The binder in this study covers a helical surface of a hemerythrin family protein from Desulfuromonadia, where exposed tyrosines lie beside a run of acidic side chains. It is a nanobody, numbered here sequentially along its chain, as is the target. All structures and binding effects described are computed, and none has been measured.

Target sequence: MALMEWNDSLDVKNAIINDQHQQLLALINGLHDAVIDGNGAEALGKTLKGLMDYTEYHFAAEESLMKTHDYPDAVAHMEQHEKLINQVRGLLRKYDSGAPIMMINVLMFLRDWLMDHIHIIDKKFGDFLNTKGVI

Starting nanobody: QVQLVESGGGLVRPGGSLRLSCAASGSIVDLLIMGWYRQAPGKQRELVARIFSGGITNYADSVKGRFTISRDNAKNAVYLQMNSLKPEDTAVYYCNARGRGRPAPQYWGQGTQVTVSS

Backbone model:
Amino acid sequence: MALMEWNDSLDVKNAIINDQHQQLLALINGLHDAVIDGNGAEALGKTLKGLMDYTEYHFAAEESLMKTHDYPDAVAHMEQHEKLINQVRGLLRKYDSGAPIMMINVLMFLRDWLMDHIHIIDKKFGDFLNTKGVI
Amino acid sequence: QVQLVESGGGLVRPGGSLRLSCAASGSIVDLLIMGWYRQAPGKQRELVARIFSGGITNYADSVKGRFTISRDNAKNAVYLQMNSLKPEDTAVYYCNARGRGRPAPQYWGQGTQVTVSS
């Protein structure tokens, strides 16, 4: 059973953003599967790194759209992206150094953050893009 | 500045194989994504395959199962193994790389011709 499933409540009315969000859900589900399957610490760390690499790409893509279309809330939105990246990058550094970080807790944090971010912040951005004819 | 240099293009018969290579040089920082785009005559440039530094890959549907992308992070190089080539694969193939950051810098190679013809 997947930890996160795509549904219409996650639709932000933009095809590119929706596709990238679906990829993020798949990567989070992949990390969850690796944890449940009992993968070792090195494999889990690589999986989290891959998830965070895609996250950075996704945030850069959204921020490029914000700049292109002069999104009024761009600064506040970008600050949320930066905060997440810094928090997880810090956790990954500690994990890679052998600190007793429970990967399931990192995963639950990412799930909850992403759900809230999509439902509130990205929907607001998607609505804005629709006013510009960007779908 | 980062320079991307492609190699490995050429003329091949349908069903044949080619391996494209691309190496980055210059003021290199961590390249988050490396990949390949292609442009056929009269068509728009399209993504063929890309690979993230952590190993995540994306493929165009038209090449899934036939093409394999890989990268060597130490050499800042990306490779595209192209098997079961079809005339529809004829295009100029461009190496692409994206750095880290927001905004992320993007780099393009000059392109290498792949021609699939009997």

In the starting model, CDR1 and CDR2 gather around the target's D53, Y54 and Y57, while CDR3 extends arginines toward its carboxylates. Each candidate is made from the current lead, initially this starting design, and compared with it.

The predicted consequence of F52N/G101K is much weaker binding. In CDR2, F52 rests against the target's Y54 and Y57, and in CDR3 the backbone of G101 hydrogen-bonds to target E56. Asparagine gives up the aromatic surface, and lysine may crowd a close backbone approach, but the candidate cannot be placed reliably enough to check either idea.

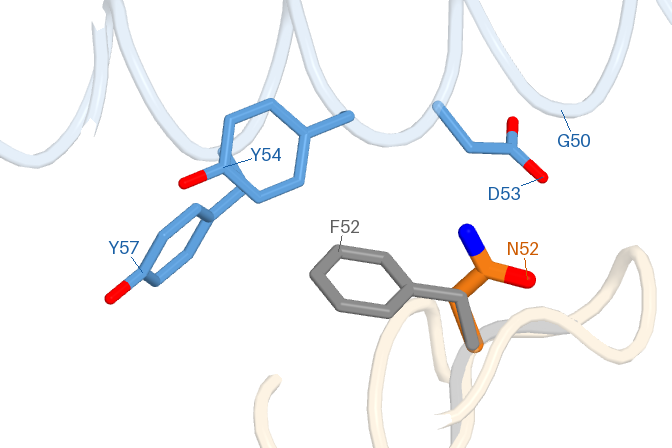
F52N, overlaid on the earlier pose near target D53, Y54 and Y57, with the old side chain gray, the new one orange and target residues blue. Dashes in these pictures mark polar contacts in a single prediction; only those that persist from model to model count as bonds in the text.

The I33L/R102P variant is predicted to be strongly detrimental. The binder's I33, in CDR1, ordinarily touches target Y57, while R102 in CDR3 lies along target F59 and A60 and forms salt bridges with E63 and E82. Proline removes that charge and constrains the loop, a plausible cost, though no dependable complex emerges.

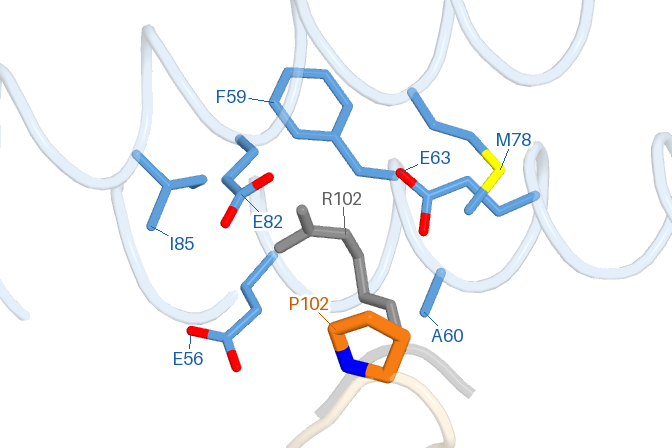
R102P near target F59, A60, E63 and E82.

With L32F/S53F/R102H, predicted affinity falls sharply, and the binding geometry is unresolved. In the lead, L32 of CDR1 touches target D53 and S53 of CDR2 hydrogen-bonds to it. Phenylalanines would surround that carboxylate with nonpolar bulk, while a short, mostly neutral histidine is a poor substitute for R102 between the target's glutamates.

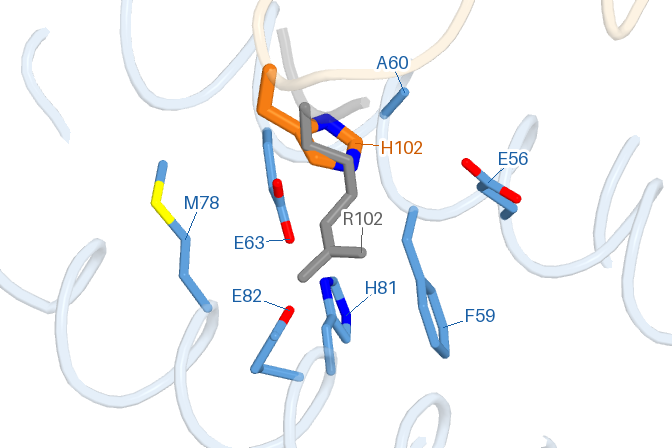
R102H, overlaid on the earlier pose near target E63, H81 and E82.

Modelled binding after L32Y/S53W/R100H is far worse than that of the current lead, again without a trustworthy placement. Large rings once more replace the binder's contacts with target D53. Histidine probably also forfeits the salt bridges from R100, in CDR3, to target D53 and E56, outweighing any relief of repulsion from target K49.

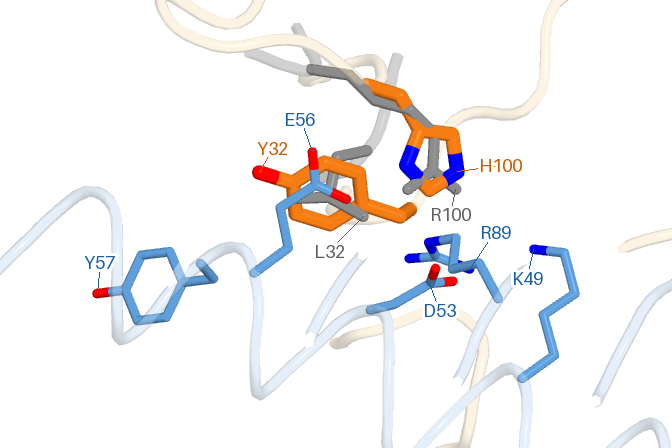
R100H and L32Y near target K49, D53, E56 and Y57.

I33V/R98F greatly weakens predicted binding. Valine keeps the contact with target Y57, and F98 reaches the same ring from CDR3, where arginine had no steady partner. However, binder G101 loses its hydrogen bond to target E56, and R102 leaves target F59 and A60. The new aromatic contact may come at the expense of the loop's fit.

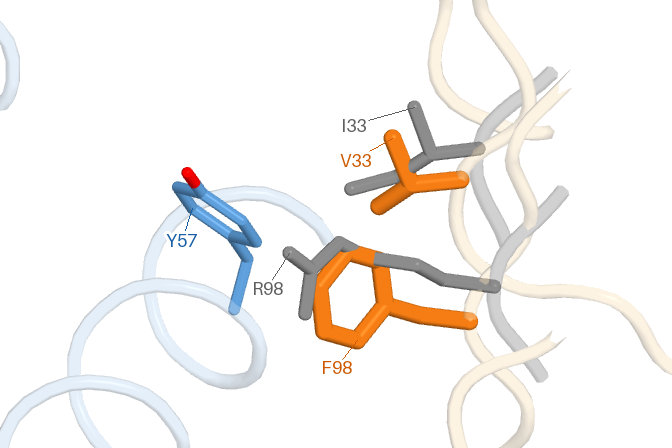
I33V and R98F beside target Y57.

The computed verdict on S53Y/I56K/G101K is heavily unfavorable. The mutations enlarge the serine that bonds to target D53, put a charge where I56 of CDR2 meets the nonpolar target L27, and replace the glycine next to target E56. Any of these could be costly, and the complex is too uncertain to distinguish them.

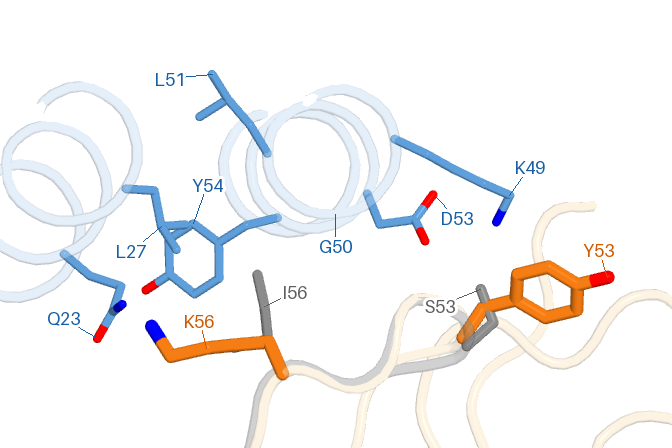
I56K and S53Y, overlaid on the earlier pose near target L27, D53 and Y54.

For I33V/F52R, predicted affinity worsens. The nanobody adopts a different pose, in which R52 exchanges the phenylalanine's tyrosine contacts for a place against target E56 and A60, with salt bridges to E56 and E63. Binder V33 only grazes the surface. The new ion pairs apparently do not repay the loss of the original fit.

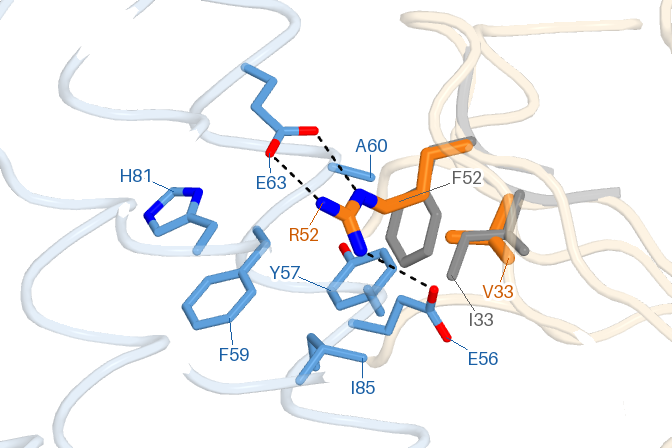
F52R and I33V near target E56, Y57, A60 and E63, with the old binder overlaid on the new pose.

After I33T/G101P/R102A, binding is expected to fall far below the lead's, and no credible arrangement is found. Threonine brings polarity to the contact with target Y57, proline restricts the backbone that bonds to target E56, and alanine cannot pair with target E63 or E82. Their separate costs are unknown.

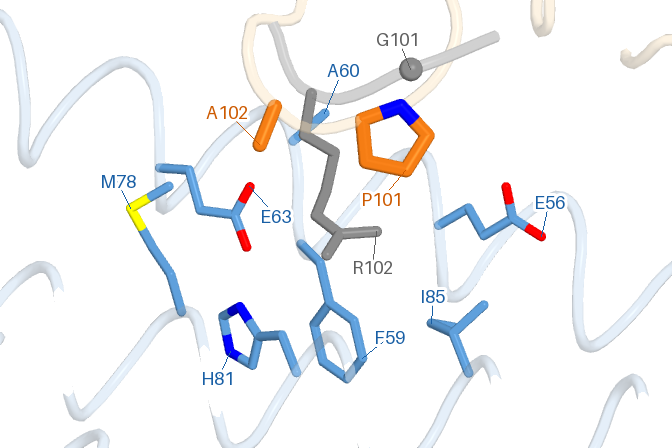
R102A and G101P near target E56, A60 and E63.

G54L/G101A results in weaker predicted binding. In CDR2, glycine only brushes target D53, whereas leucine settles against target K49. Meanwhile A101 loses the backbone hydrogen bond to target E56. This suggests that even a methyl group is awkward at binder position 101, although the leucine could share responsibility.

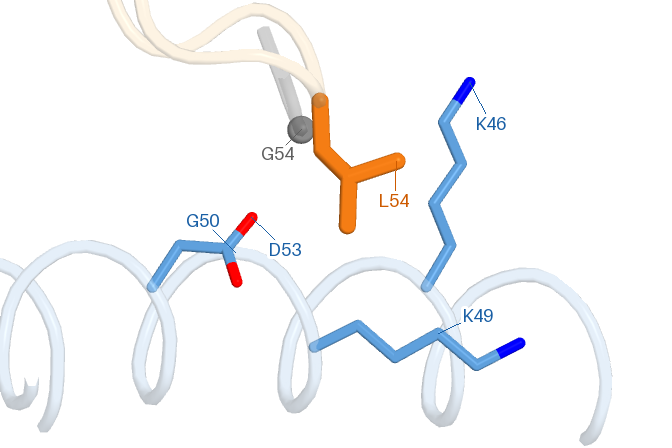
G54L near target K49, G50 and D53.

G54R/R98Q is predicted to be beneficial, and this candidate becomes the current lead. Like leucine, R54 lies against target K49, but it also forms a salt bridge with D53, which glycine scarcely reached. Q98 makes a faint contact with target Y57 in place of an unpartnered arginine. The ion pair is an attractive explanation, but neither mutation is tested alone. Both carry forward.

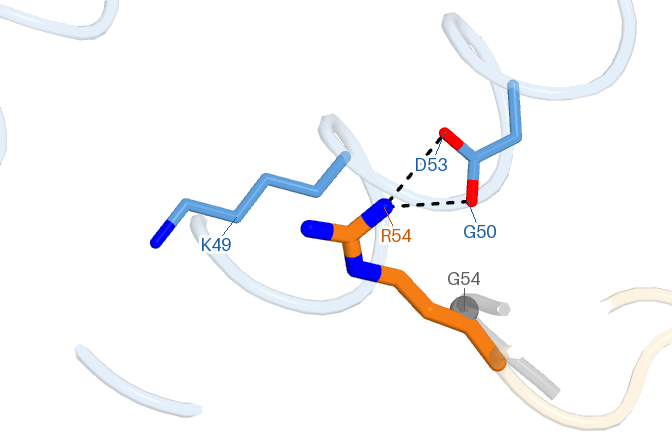
G54R near target K49, G50 and D53.

On this new background, I56L/A104G lowers predicted affinity steeply. Leucine retains the isoleucine's contact with target L27 and trades G50 for Y54. In CDR3, glycine loses the alanine's light touch on target A60. Such modest contact changes do not explain so large a drop, though added loop flexibility might contribute.

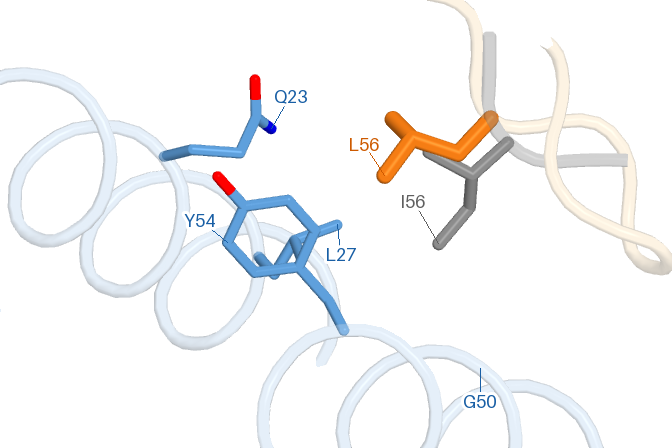
I56L near target Q23, L27, G50 and Y54.

Computed binding with L31F/R54W/I56L is much poorer than the lead's. Position 31 in CDR1 has no steady contact before or after. Tryptophan spreads over target G50, D53 and Y54 but sacrifices the salt bridge, and L56 shifts from target L27 and G50 to Q23 and Y54. Binder F52 also loses contact with target D53, and R100 its bridge to E56, suggesting that bulk disturbs neighboring interactions.

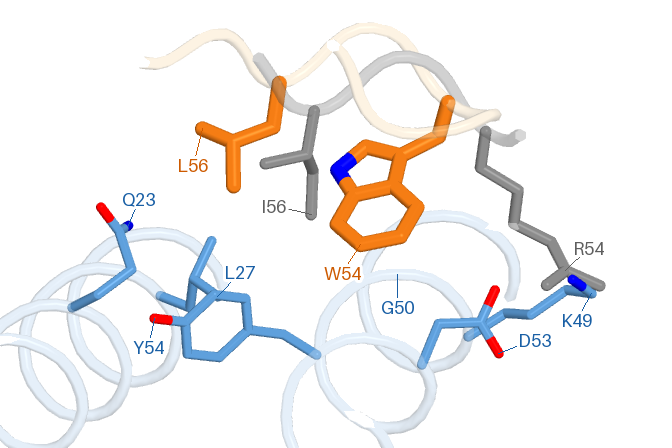
R54W and I56L near target Q23, L27, D53 and Y54.

The expected effect of G99E/A104G is a large loss of binding. Neither new CDR3 residue holds a target contact. Binder S53 gains a hydrogen bond to target D53 and R54 reaches G50, but R102 stops lying against target F59, A60 and E63. An altered loop shape, or an added negative charge near an acidic surface, may be responsible.

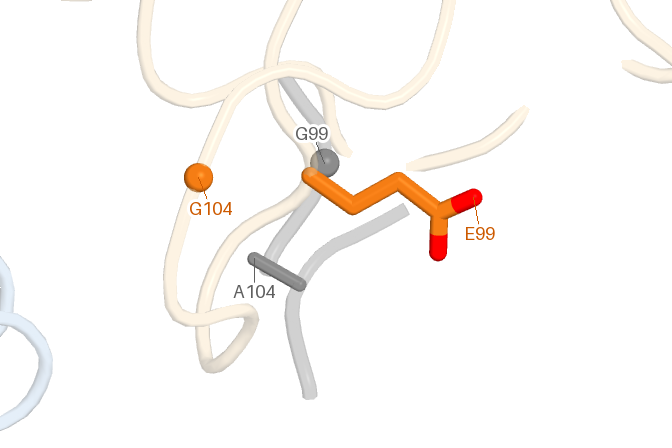
A104G and G99E, with the old binder overlaid on the new pose and no target residue close enough to draw.

R50F/I56S/R100Y is computed to be severely detrimental. In CDR2, phenylalanine preserves the arginine's contact with target Y57 but not its hydrogen bond. Serine no longer reaches target L27 or G50, and Y100 merely skims target E56 where arginine bridged to D53 and E56. Polar and nonpolar interactions thus disappear together.

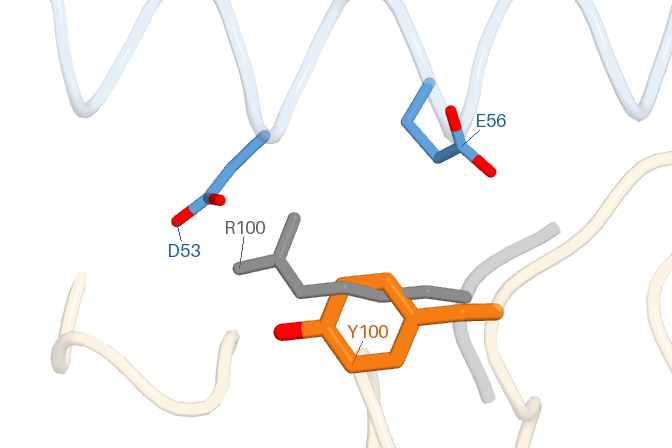
R100Y beside target D53 and E56.

With I33P/R54G/I56L, modelled affinity drops markedly. Proline loses target Y57, the return to glycine removes a salt bridge to target D53, and L56 touches target L27 and Y54. Binder S53 acquires a hydrogen bond to target K49, but R102 loses target F59, A60 and its bridge to E82. The damage appears to extend across the interface.

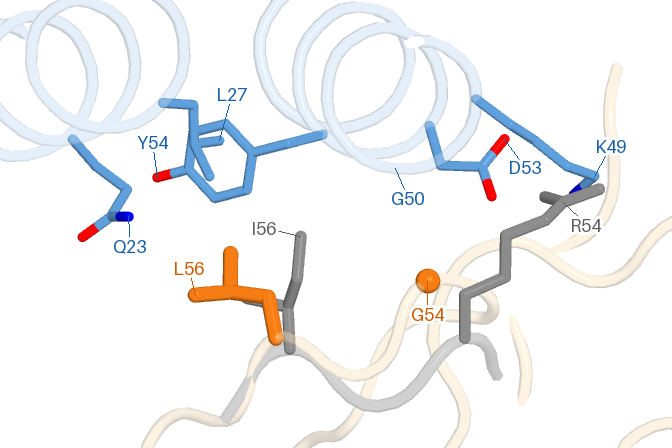
I56L and R54G near target L27, K49, D53 and Y54.

Predicted binding after I33P/S53L/P103R is far below that of the current lead, with no reliable orientation. Proline again replaces a side chain that meets target Y57, and leucine replaces the small serine near target D53. The original P103 has no steady contact, so its replacement may act through the shape of CDR3.

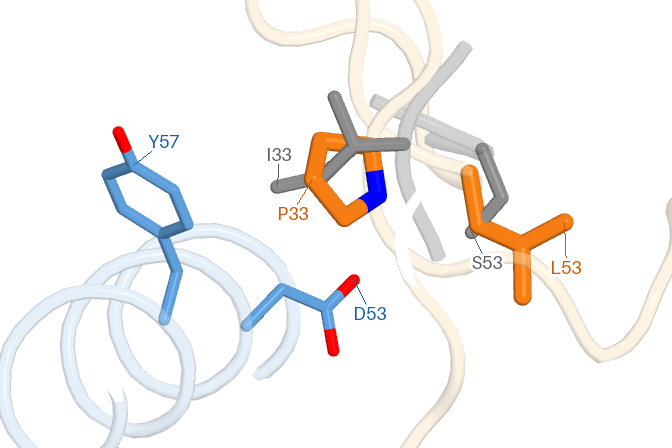
I33P and S53L near target D53 and Y57.

I33V/I56L/N58Q strengthens predicted binding and becomes the current lead. V33 keeps target Y57, and L56 keeps target L27 and G50. In CDR2, the longer Q58 rests against target Y54, which asparagine hardly reached. Binder L32 gains target E56 and Y57, and S53 hydrogen-bonds to D53, although R102 gives up its close fit against target F59, A60 and E63. I33V and I56L also occur in losing candidates, so their value may depend on context, and the glutamine's contribution is not isolated.

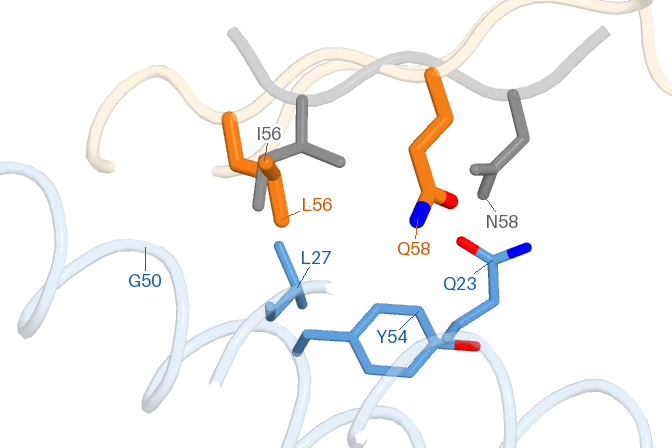
I56L and N58Q near target Q23, L27, G50 and Y54.

This candidate is the best overall. It carries I33V/G54R/I56L/N58Q/R98Q, has a confidently modelled interface, and is predicted to bind far better than the starting nanobody.

Final nanobody: QVQLVESGGGLVRPGGSLRLSCAASGSIVDLLVMGWYRQAPGKQRELVARIFSRGLTQYADSVKGRFTISRDNAKNAVYLQMNSLKPEDTAVYYCNAQGRGRPAPQYWGQGTQVTVSS

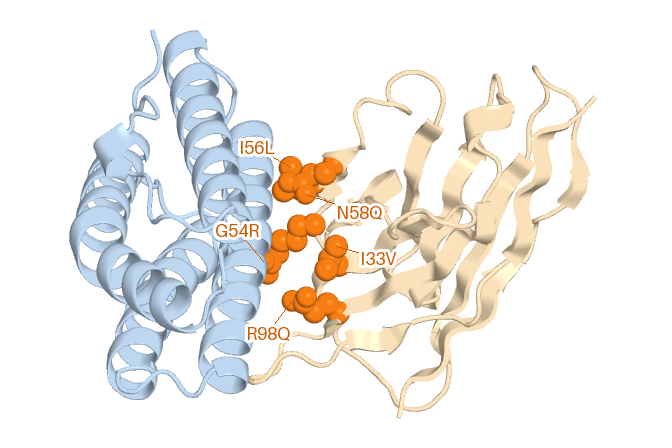
The final complex, with the target pale blue, the binder pale orange and side chains that differ from the start shown as orange spheres.

The predictions favor a binder that covers this target's tyrosines closely and answers its carboxylates with arginines. Target Y57 is met by aliphatic side chains at binder positions 32 and 33, the ring of F52, a hydrogen bond from R50 and a glutamine at 98. Target Y54 is met by F52 and a glutamine at 58, while target L27 suits isoleucine or leucine at 56. Among the polar contacts, the favored arrangement keeps a small serine at binder position 53 and arginine at 54 for target D53, R100 for target D53 and E56, and R102 for target E63 and E82.

The same predictions argue against bulky replacements at binder positions 32 and 53, aromatic substitutes for the interface arginines, polar residues at 52 or 56, and proline at 33. They also favor leaving G99, G101, P103 and A104 of CDR3 alone. Because every candidate combines mutations, these preferences are inferences, and an added contact appears worthwhile only when the surrounding fit survives it.